The starting design was an antibody Fv directed at the TnpV protein from Bacillota, and it had no well-defined position on its target. All structures and binding outcomes described here were computed, not measured.

Target sequence: MKSGQNSLTNTDSDAIVLIRRKKIGGGTMNKAKVMRKAEAGEGLTVAEIKVYQKAVKPEKHVYGKYGTLAKQYLEDKGIDWTIANLPEYLHGVDKAADELYEMMHEKFSKEERFKKSADFMENLKRETEMQRLIEEEILNEIVYVK

Starting design: VH: QVQLQESGPGLVKPSETLSLTCTVSGFFDYVYFIHWVRQAPGKGLEWLGVITFSGLTYYNTPFTSRLTISVDTSKNQFSLKLSSVTAADTAVYYCARDEDLLIVHWGQGTLVTVSS VL: EIVLTQSPDFQSVTPKEKVTITCRASQSVVEALHWYQQKPDQSPKLLIKHNSTLQSGIPSRFSGSGSGTDFTLTINSLEAEDAATYYCQQLGSNNTTFGQGTKLEIK

Predicted complex (target, then binder):
Amino acid sequence: MKSGQNSLTNTDSDAIVLIRRKKIGGGTMNKAKVMRKAEAGEGLTVAEIKVYQKAVKPEKHVYGKYGTLAKQYLEDKGIDWTIANLPEYLHGVDKAADELYEMMHEKFSKEERFKKSADFMENLKRETEMQRLIEEEILNEIVYVK
Amino acid sequence: QVQLQESGPGLVKPSETLSLTCTVSGFFDYVYFIHWVRQAPGKGLEWLGVITFSGLTYYNTPFTSRLTISVDTSKNQFSLKLSSVTAADTAVYYCARDEDLLIVHWGQGTLVTVSS
Amino acid sequence: EIVLTQSPDFQSVTPKEKVTITCRASQSVVEALHWYQQKPDQSPKLLIKHNSTLQSGIPSRFSGSGSGTDFTLTINSLEAEDAATYYCQQLGSNNTTFGQGTKLEIK
């Protein structure tokens, strides 16, 4: 069953919208009046409904690489609805991935196989391999875990 | 697909610092390096340097004293600064993404003119 | 440091002809050599990677060959849209270098 996060997208149905909408920008008096009317249960005109709907649009979330991959994975498996606060979860994936990357990069950088040499190409190859190993761990332990 | 976009001022005065930003969008590939390459009008391609996602940098020898390449991973942005510019630094500047040590995806390029 | 010298610098060509461009390295290329196409007012585009491997989406009339110090880009049966400047490139132990370029124009 859909979580509260996911069901919020359904609050845009015309019948329910009037009570749940937040204040709207543009013409502060008009927006405040519209929000007050909605809160009081007063009817709204078509123009006022549009003002109300714009004000209560869902918060936009921007994820990094790994939060985005996790979102696609959950949607592809049809299990995104099982997570109560999906945006919070996905931002957490990004944070956990960043922390794991920093930890593993520091650890690997101390290993003999990844130490810098005078050879430019060898150093780039070492960095590429290190990053591949770290990403594999992030994908397996943080992104594709549900 | 992956897209790269260079941005910055098109005109820079001699002796000042040229500063460019490369923004990477459509990001889906987790392993990459960003190269900077320039091309003076009517001339060939000149490699300037490369930076990894972790901030490791290498510069072409003529530029080591004047060039700085940096990365802000939180914004998927890469920066180039070239100090003490002269008319010889007038060129189209490209950022390009490396795949497996191979330059594949190029930005559109941005012309920077150094006018005395 | 490795210098890449292309030949010719410029060539005027007729459609349907076979065109050969050479790239000579001042020292043996340890890794691999790559070829780029640049049309007027466009960014470079990768054609051939690792001496002879055709990049995805590139027409089969393009081919690459060579090793060591001598490399060749061949266009079998030139098309009008192949008018461009071609660059060889190597990524070596100390630097990355491009050849000076070979410009092809249609007669």

Antibody residues are marked HC (heavy chain) or LC (light chain), and unmarked residues belong to the target. Numbering runs sequentially along each chain rather than following an antibody scheme. Each variant was made from, and compared with, the best design up to that point, called the parent sequence.

## Variant 1: HC 58

HC Tyr58Asn, in CDR-H2, gave a poorer predicted binder and was dropped. The replacement exchanged a broad aromatic ring for a short polar amide. Neither design could be placed reliably on the target, so no contacts explained the difference.

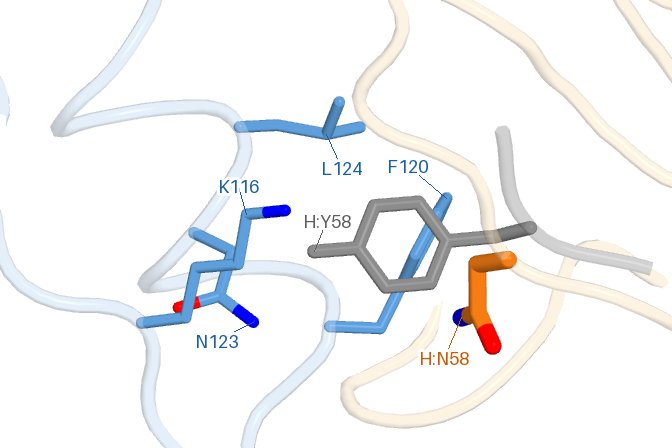
HC Tyr58Asn near target Phe120, Asn123 and Leu124, with the old side chain in gray, the new one in orange and target residues in blue. Throughout, dashed lines are the polar contacts of just the one model drawn; the text counts only contacts that most of the models share.

## Variant 2: HC 32 and LC 95

With HC Tyr32Gly + LC Asn95Tyr, predicted affinity rose, and this became the parent sequence. The Fv now took up a defined position. In CDR-L3, LC Tyr95 lay against Phe120, a natural pairing of aromatic rings, while HC Gly32 in CDR-H1 just grazed Gln131. Removing one bulky ring may have made room while the other added hydrophobic contact, but their contributions could not be separated.

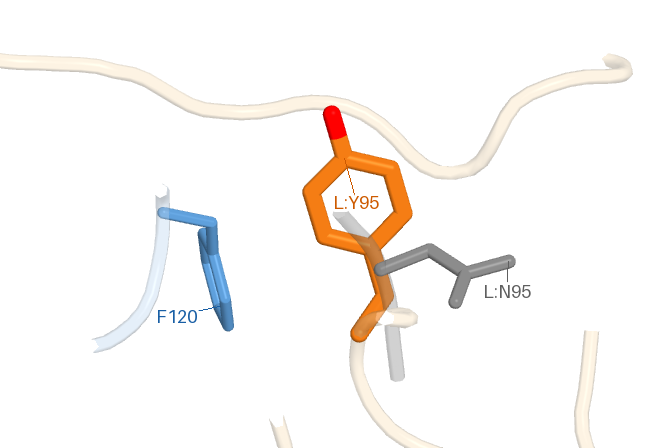
LC Asn95Tyr beside target Phe120.

## Variant 3: HC 31

HC Val31Tyr left predicted binding essentially unchanged and was not kept. The CDR-H1 valine already rested on Gln131 and Glu135, one helical turn apart. Tyrosine preserved both contacts and added a hydrogen bond to Glu135, which may have done little more than replace the bonds these groups would make with water.

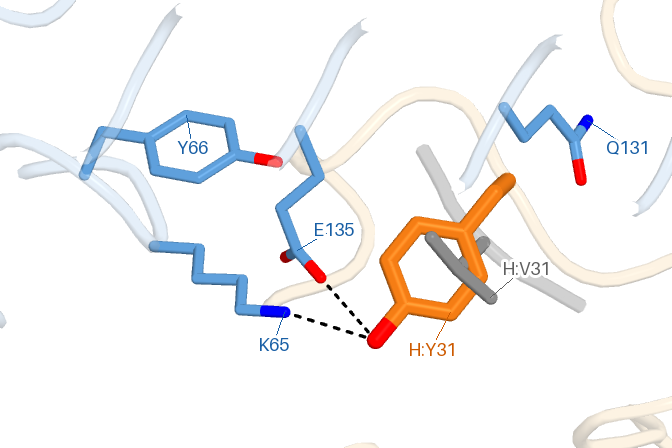
HC Val31Tyr with target Lys65, Tyr66, Gln131 and Glu135.

## Variant 4: HC 101

HC Leu101Pro, in CDR-H3, was predicted to be damaging, so leucine stayed. It had nestled against Met121, Leu124 and Lys125, a helical patch whose aliphatic side-chain surfaces suited it. With proline, the complex was no longer well defined. Proline has a shorter reach and constrains the backbone, and either property could have spoiled the fit.

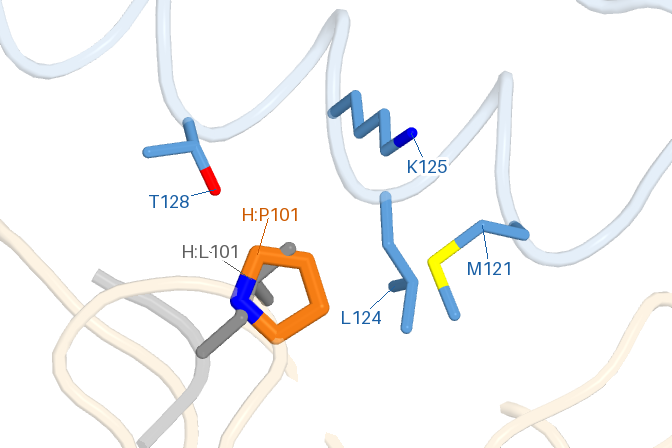
HC Leu101Pro with target Met121, Leu124, Lys125 and Thr128.

## Variant 5: HC 33 and 101

Predicted affinity fell sharply with HC Phe33Leu + HC Leu101Asn, and the pair was discarded. In the parent sequence, HC Phe33 of CDR-H1 covered Leu124, Glu127 and Thr128, sharing Leu124 with HC Leu101. The variant had no dependable placement. A polar amide facing Met121 and Leu124 was a plausible cause, although the simultaneous loss of the ring may have contributed.

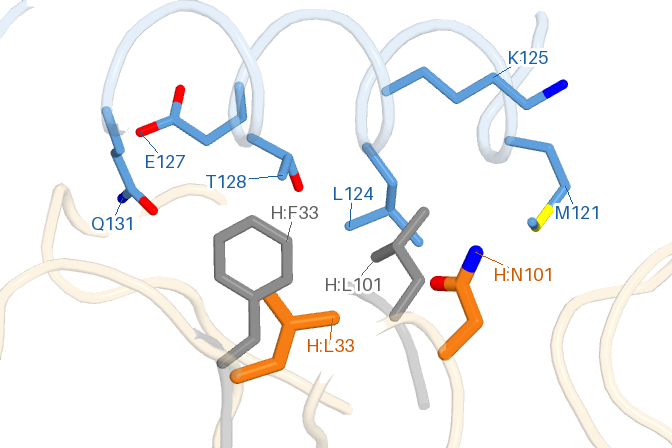
HC Phe33Leu + HC Leu101Asn with target Met121, Leu124, Lys125, Glu127 and Thr128.

## Variant 6: HC 33

HC Phe33Ile was predicted to be tolerated, without a gain, and the parent sequence stood. Isoleucine only brushed Leu124 and Thr128 and lost the ring's contact with Glu127. That so much packing could go at no evident cost suggested that phenylalanine was gaining little from this partly polar site.

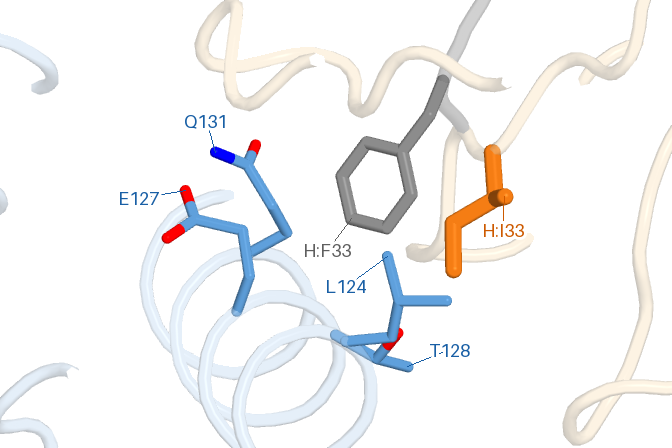
HC Phe33Ile with target Leu124, Glu127 and Thr128.

## Variant 7: HC 52

Predicted binding was weaker with HC Thr52His, which was set aside. The small CDR-H2 threonine had sat against Glu127, and with histidine the Fv lost its clear orientation. The larger imidazole ring may not have fitted so close to the target helix.

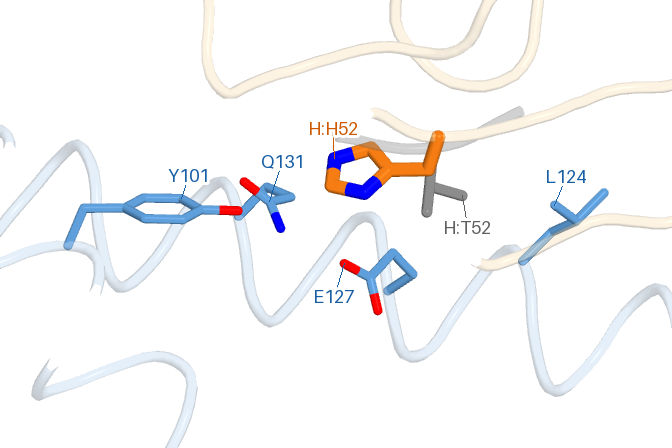
HC Thr52His with target Tyr101, Leu124, Glu127 and Gln131.

## Variant 8: HC 32 and 53

HC Gly32Ala + HC Phe53Met made a poorer predicted binder, and neither replacement was retained. HC Gly32 had lightly touched Gln131, and HC Phe53 in CDR-H2 had leaned on target Tyr101. The new contacts could not be assigned. An added methyl group may have crowded CDR-H1, or flexible methionine may have matched the target's ring less well.

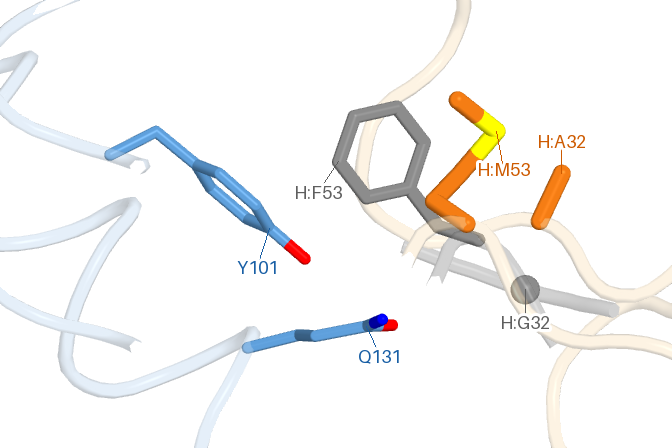
HC Gly32Ala + HC Phe53Met with target Tyr101 and Gln131.

## Variant 9: HC 30 and 58

HC Tyr30Ala + HC Tyr58Phe was predicted to be severely damaging and was rejected. HC Tyr30 had contacted Tyr66 and Tyr101, hydrogen bonding to Asp98 and, through its backbone, to Gln131. HC Tyr58 had lain over Phe120 and Leu124 with a hydrogen bond to Asn123. The variant lacked the first ring and the second hydroxyl, and it had no settled binding mode. Either loss could have mattered.

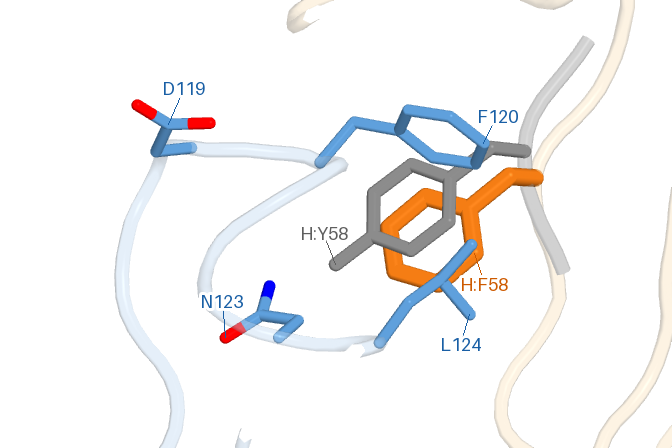
HC Tyr58Phe with target Phe120, Asn123 and Leu124.

## Variant 10: HC 29 and LC 92

With HC Asp29Glu + LC Gly92Ile, predicted affinity fell, leaving the parent sequence in place. HC Asp29 had formed a salt bridge with Lys65, while LC Gly92 skimmed Phe120 and Met121. The variant could not be positioned with confidence. Glutamate kept the charge, so its extra length, or the bulk of isoleucine in CDR-L3, seemed a likelier problem.

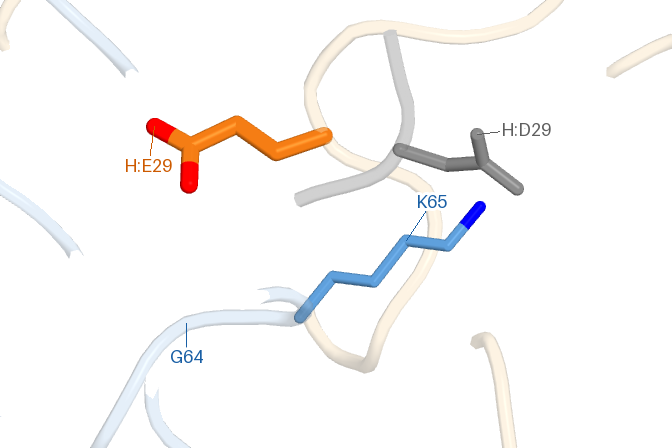
HC Asp29Glu beside target Gly64 and Lys65.

## Variant 11: HC 26

HC Gly26Trp made no appreciable difference to predicted affinity and was not carried forward. Glycine at this CDR-H1 position had no consistent contact with the target, whereas tryptophan reached Lys65 and Thr68. The contacts did not reveal why the added surface brought no benefit.

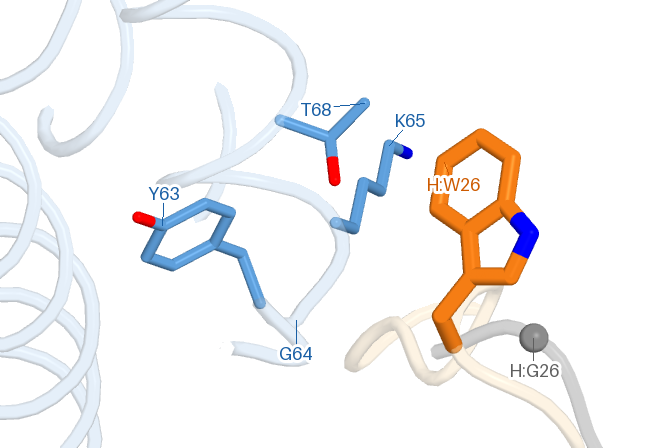
HC Gly26Trp with target Tyr63, Gly64, Lys65 and Thr68.

## Variant 12: HC 30 and LC 91

HC Tyr30Pro + LC Leu91Phe was predicted to be tolerated, about level with the parent sequence, which was retained. Proline gave up the hydrogen bond to Asp98 but still met Tyr66 and Tyr101 and kept the backbone bond to Gln131. LC Phe91 touched Phe120 and Met121, as leucine had. Packing and backbone geometry may therefore have mattered more at HC 30 than the hydroxyl, unless the LC replacement offset a loss.

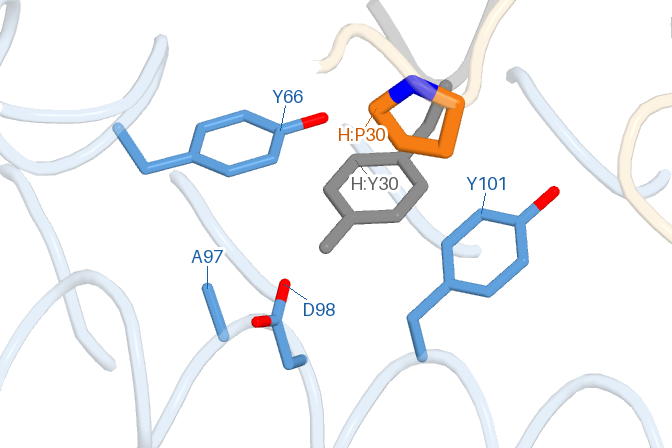
HC Tyr30Pro with target Tyr66, Ala97, Asp98 and Tyr101.

## Variant 13: HC 54 and 58

HC Ser54Gly + HC Tyr58Asp weakened predicted binding and was dropped. Glycine removed the CDR-H2 serine that had hydrogen bonded to Glu127. Aspartate put a charge where the tyrosine had covered Phe120 and Leu124 and bonded to Asn123, probably a poor match for so hydrophobic a surface. No reliable complex emerged, and the two effects remained entangled.

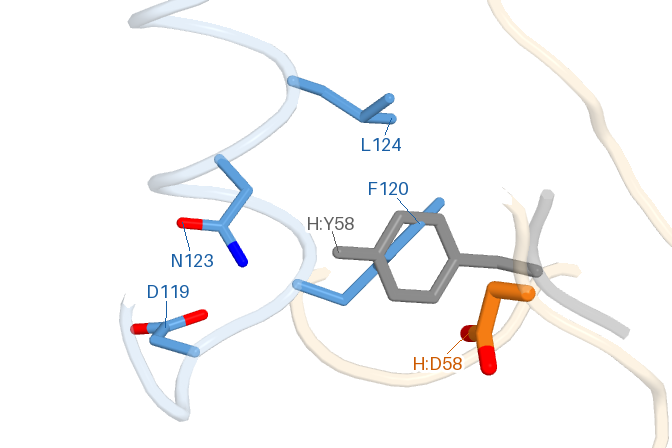
HC Tyr58Asp with target Asp119, Phe120, Asn123 and Leu124.

## Variant 14: HC 33

HC Phe33His was predicted to be advantageous and entered the parent sequence. Histidine kept the ring contacts with Leu124 and Glu127 while forming hydrogen bonds to Thr128 and the backbone of Leu124. Nearby, HC Val50 switched from Phe120 to Leu124, and HC Trp47 lost contact with Phe120. The imidazole probably suited this mixed surface because it could both pack and satisfy polar groups, which phenylalanine and isoleucine could not.

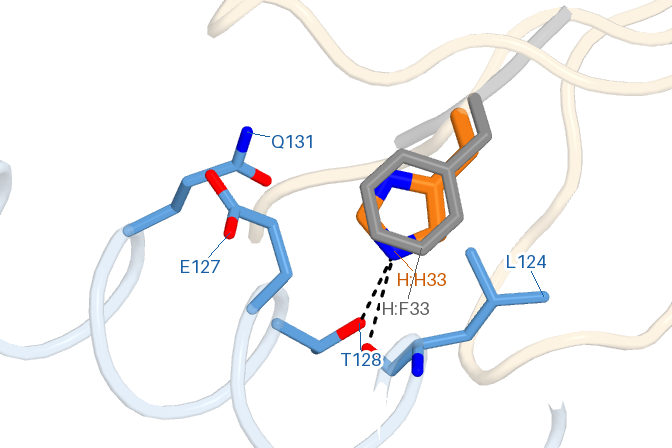
HC Phe33His with target Leu124, Glu127, Thr128 and Gln131.

## Variant 15: HC 52

When HC Thr52His was made in the new parent sequence, predicted affinity fell steeply, and threonine was kept. As before, a compact residue against Glu127 gave way to a ring, and the Fv's position became uncertain. The same direction of change in both backgrounds supported the idea that space here was limited.

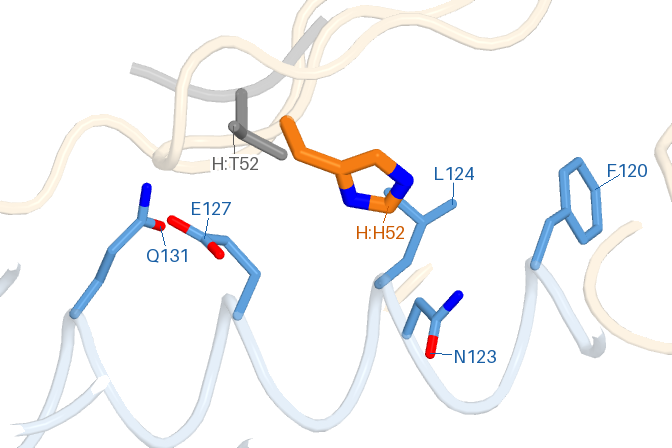
HC Thr52His laid onto the earlier design's pose, with target Asn123, Leu124 and Glu127.

## Variant 16: HC 31

Predicted binding held steady with HC Val31Ile, which was not adopted. In this parent sequence valine contacted only Gln131, and the longer isoleucine also reached Glu135. As with tyrosine earlier, more side chain against these polar residues appeared to offer little.

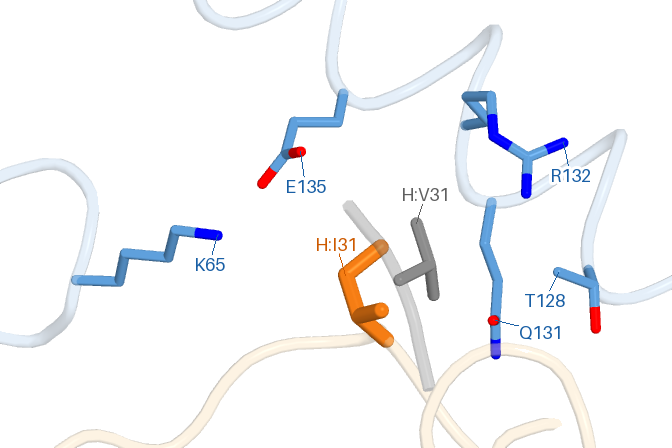
HC Val31Ile with target Gln131, Arg132 and Glu135.

## Variant 17: HC 53

HC Phe53Arg produced a far better predicted binder and became the parent sequence. Phenylalanine had simply rested on Tyr101. Arginine preserved that contact and added salt bridges to Asp98 and Glu102, which flank the tyrosine on the same helix. In CDR-H1, HC Tyr30 gained contact with Ile138 and HC Val31 with Glu135. Charge complementarity was the likely reason for the gain, with a long side chain lying along the ring and presenting its positive tip to both acids.

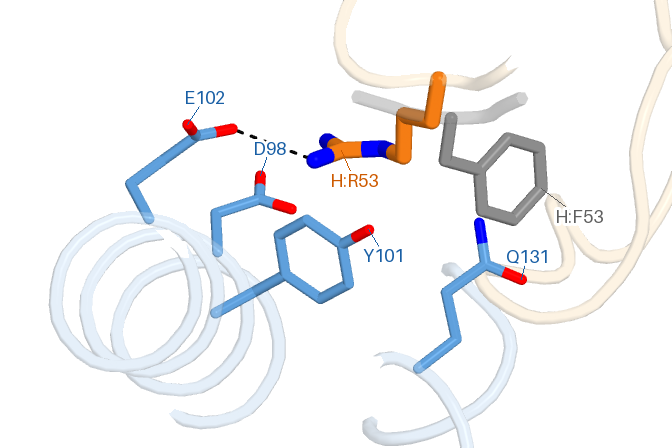
HC Phe53Arg with target Asp98, Tyr101 and Glu102.

## The final design and the target's preferences

Variant 17 was the best design overall, carrying HC Tyr32Gly + HC Phe33His + HC Phe53Arg + LC Asn95Tyr. Its predicted binding was far stronger than that of the starting design, and its interface was modelled with confidence.

Final design: VH: QVQLQESGPGLVKPSETLSLTCTVSGFFDYVGHIHWVRQAPGKGLEWLGVITRSGLTYYNTPFTSRLTISVDTSKNQFSLKLSSVTAADTAVYYCARDEDLLIVHWGQGTLVTVSS VL: EIVLTQSPDFQSVTPKEKVTITCRASQSVVEALHWYQQKPDQSPKLLIKHNSTLQSGIPSRFSGSGSGTDFTLTINSLEAEDAATYYCQQLGSNYTTFGQGTKLEIK

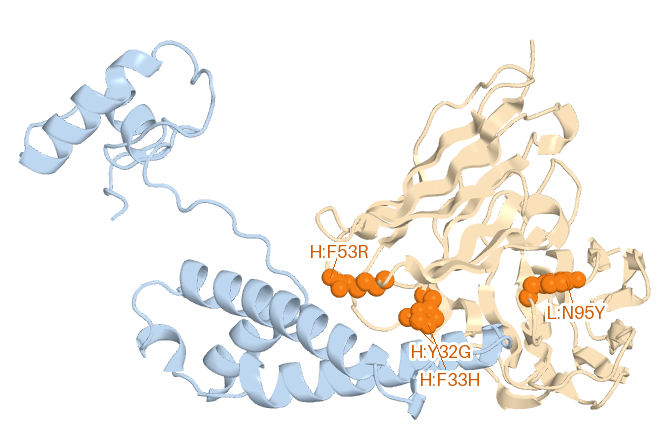
The whole final complex, with the target in pale blue, the binder in pale orange and side chains that differ from the start as orange spheres.

The predictions favored a binder that followed the changing chemistry along the target's helices. The hydrophobic patch of Phe120, Met121 and Leu124 was best served by aromatic and aliphatic partners, notably HC Tyr58, HC Leu101 and LC Tyr95, although the last was only introduced together with HC Gly32. Where that patch met Glu127 and Thr128, the preference was for a hydrogen-bonding ring, HC His33, with small HC Thr52 and HC Ser54 alongside. Around Tyr101, the acids Asp98 and Glu102 called for a long, positive side chain, HC Arg53.

CDR-H1 supplied packing on Tyr66 and Tyr101 through HC Tyr30, and backbone hydrogen bonds to Gln131 from HC Tyr30 and HC Gly32. Acidic residues met the target's basic ones, HC Asp29 with Lys65, HC Asp100 with Arg132 and LC Glu31 with Lys125, though none was tested alone.

The predictions argued against histidine at HC 52 and proline at HC 101 and, less directly, against short polar or charged side chains facing the hydrophobic patch. Extra bulk at HC 26 or HC 31 added contacts without improving predicted affinity. The single replacements that the predictions rewarded kept existing packing and added polar interactions matched to the neighboring target residues.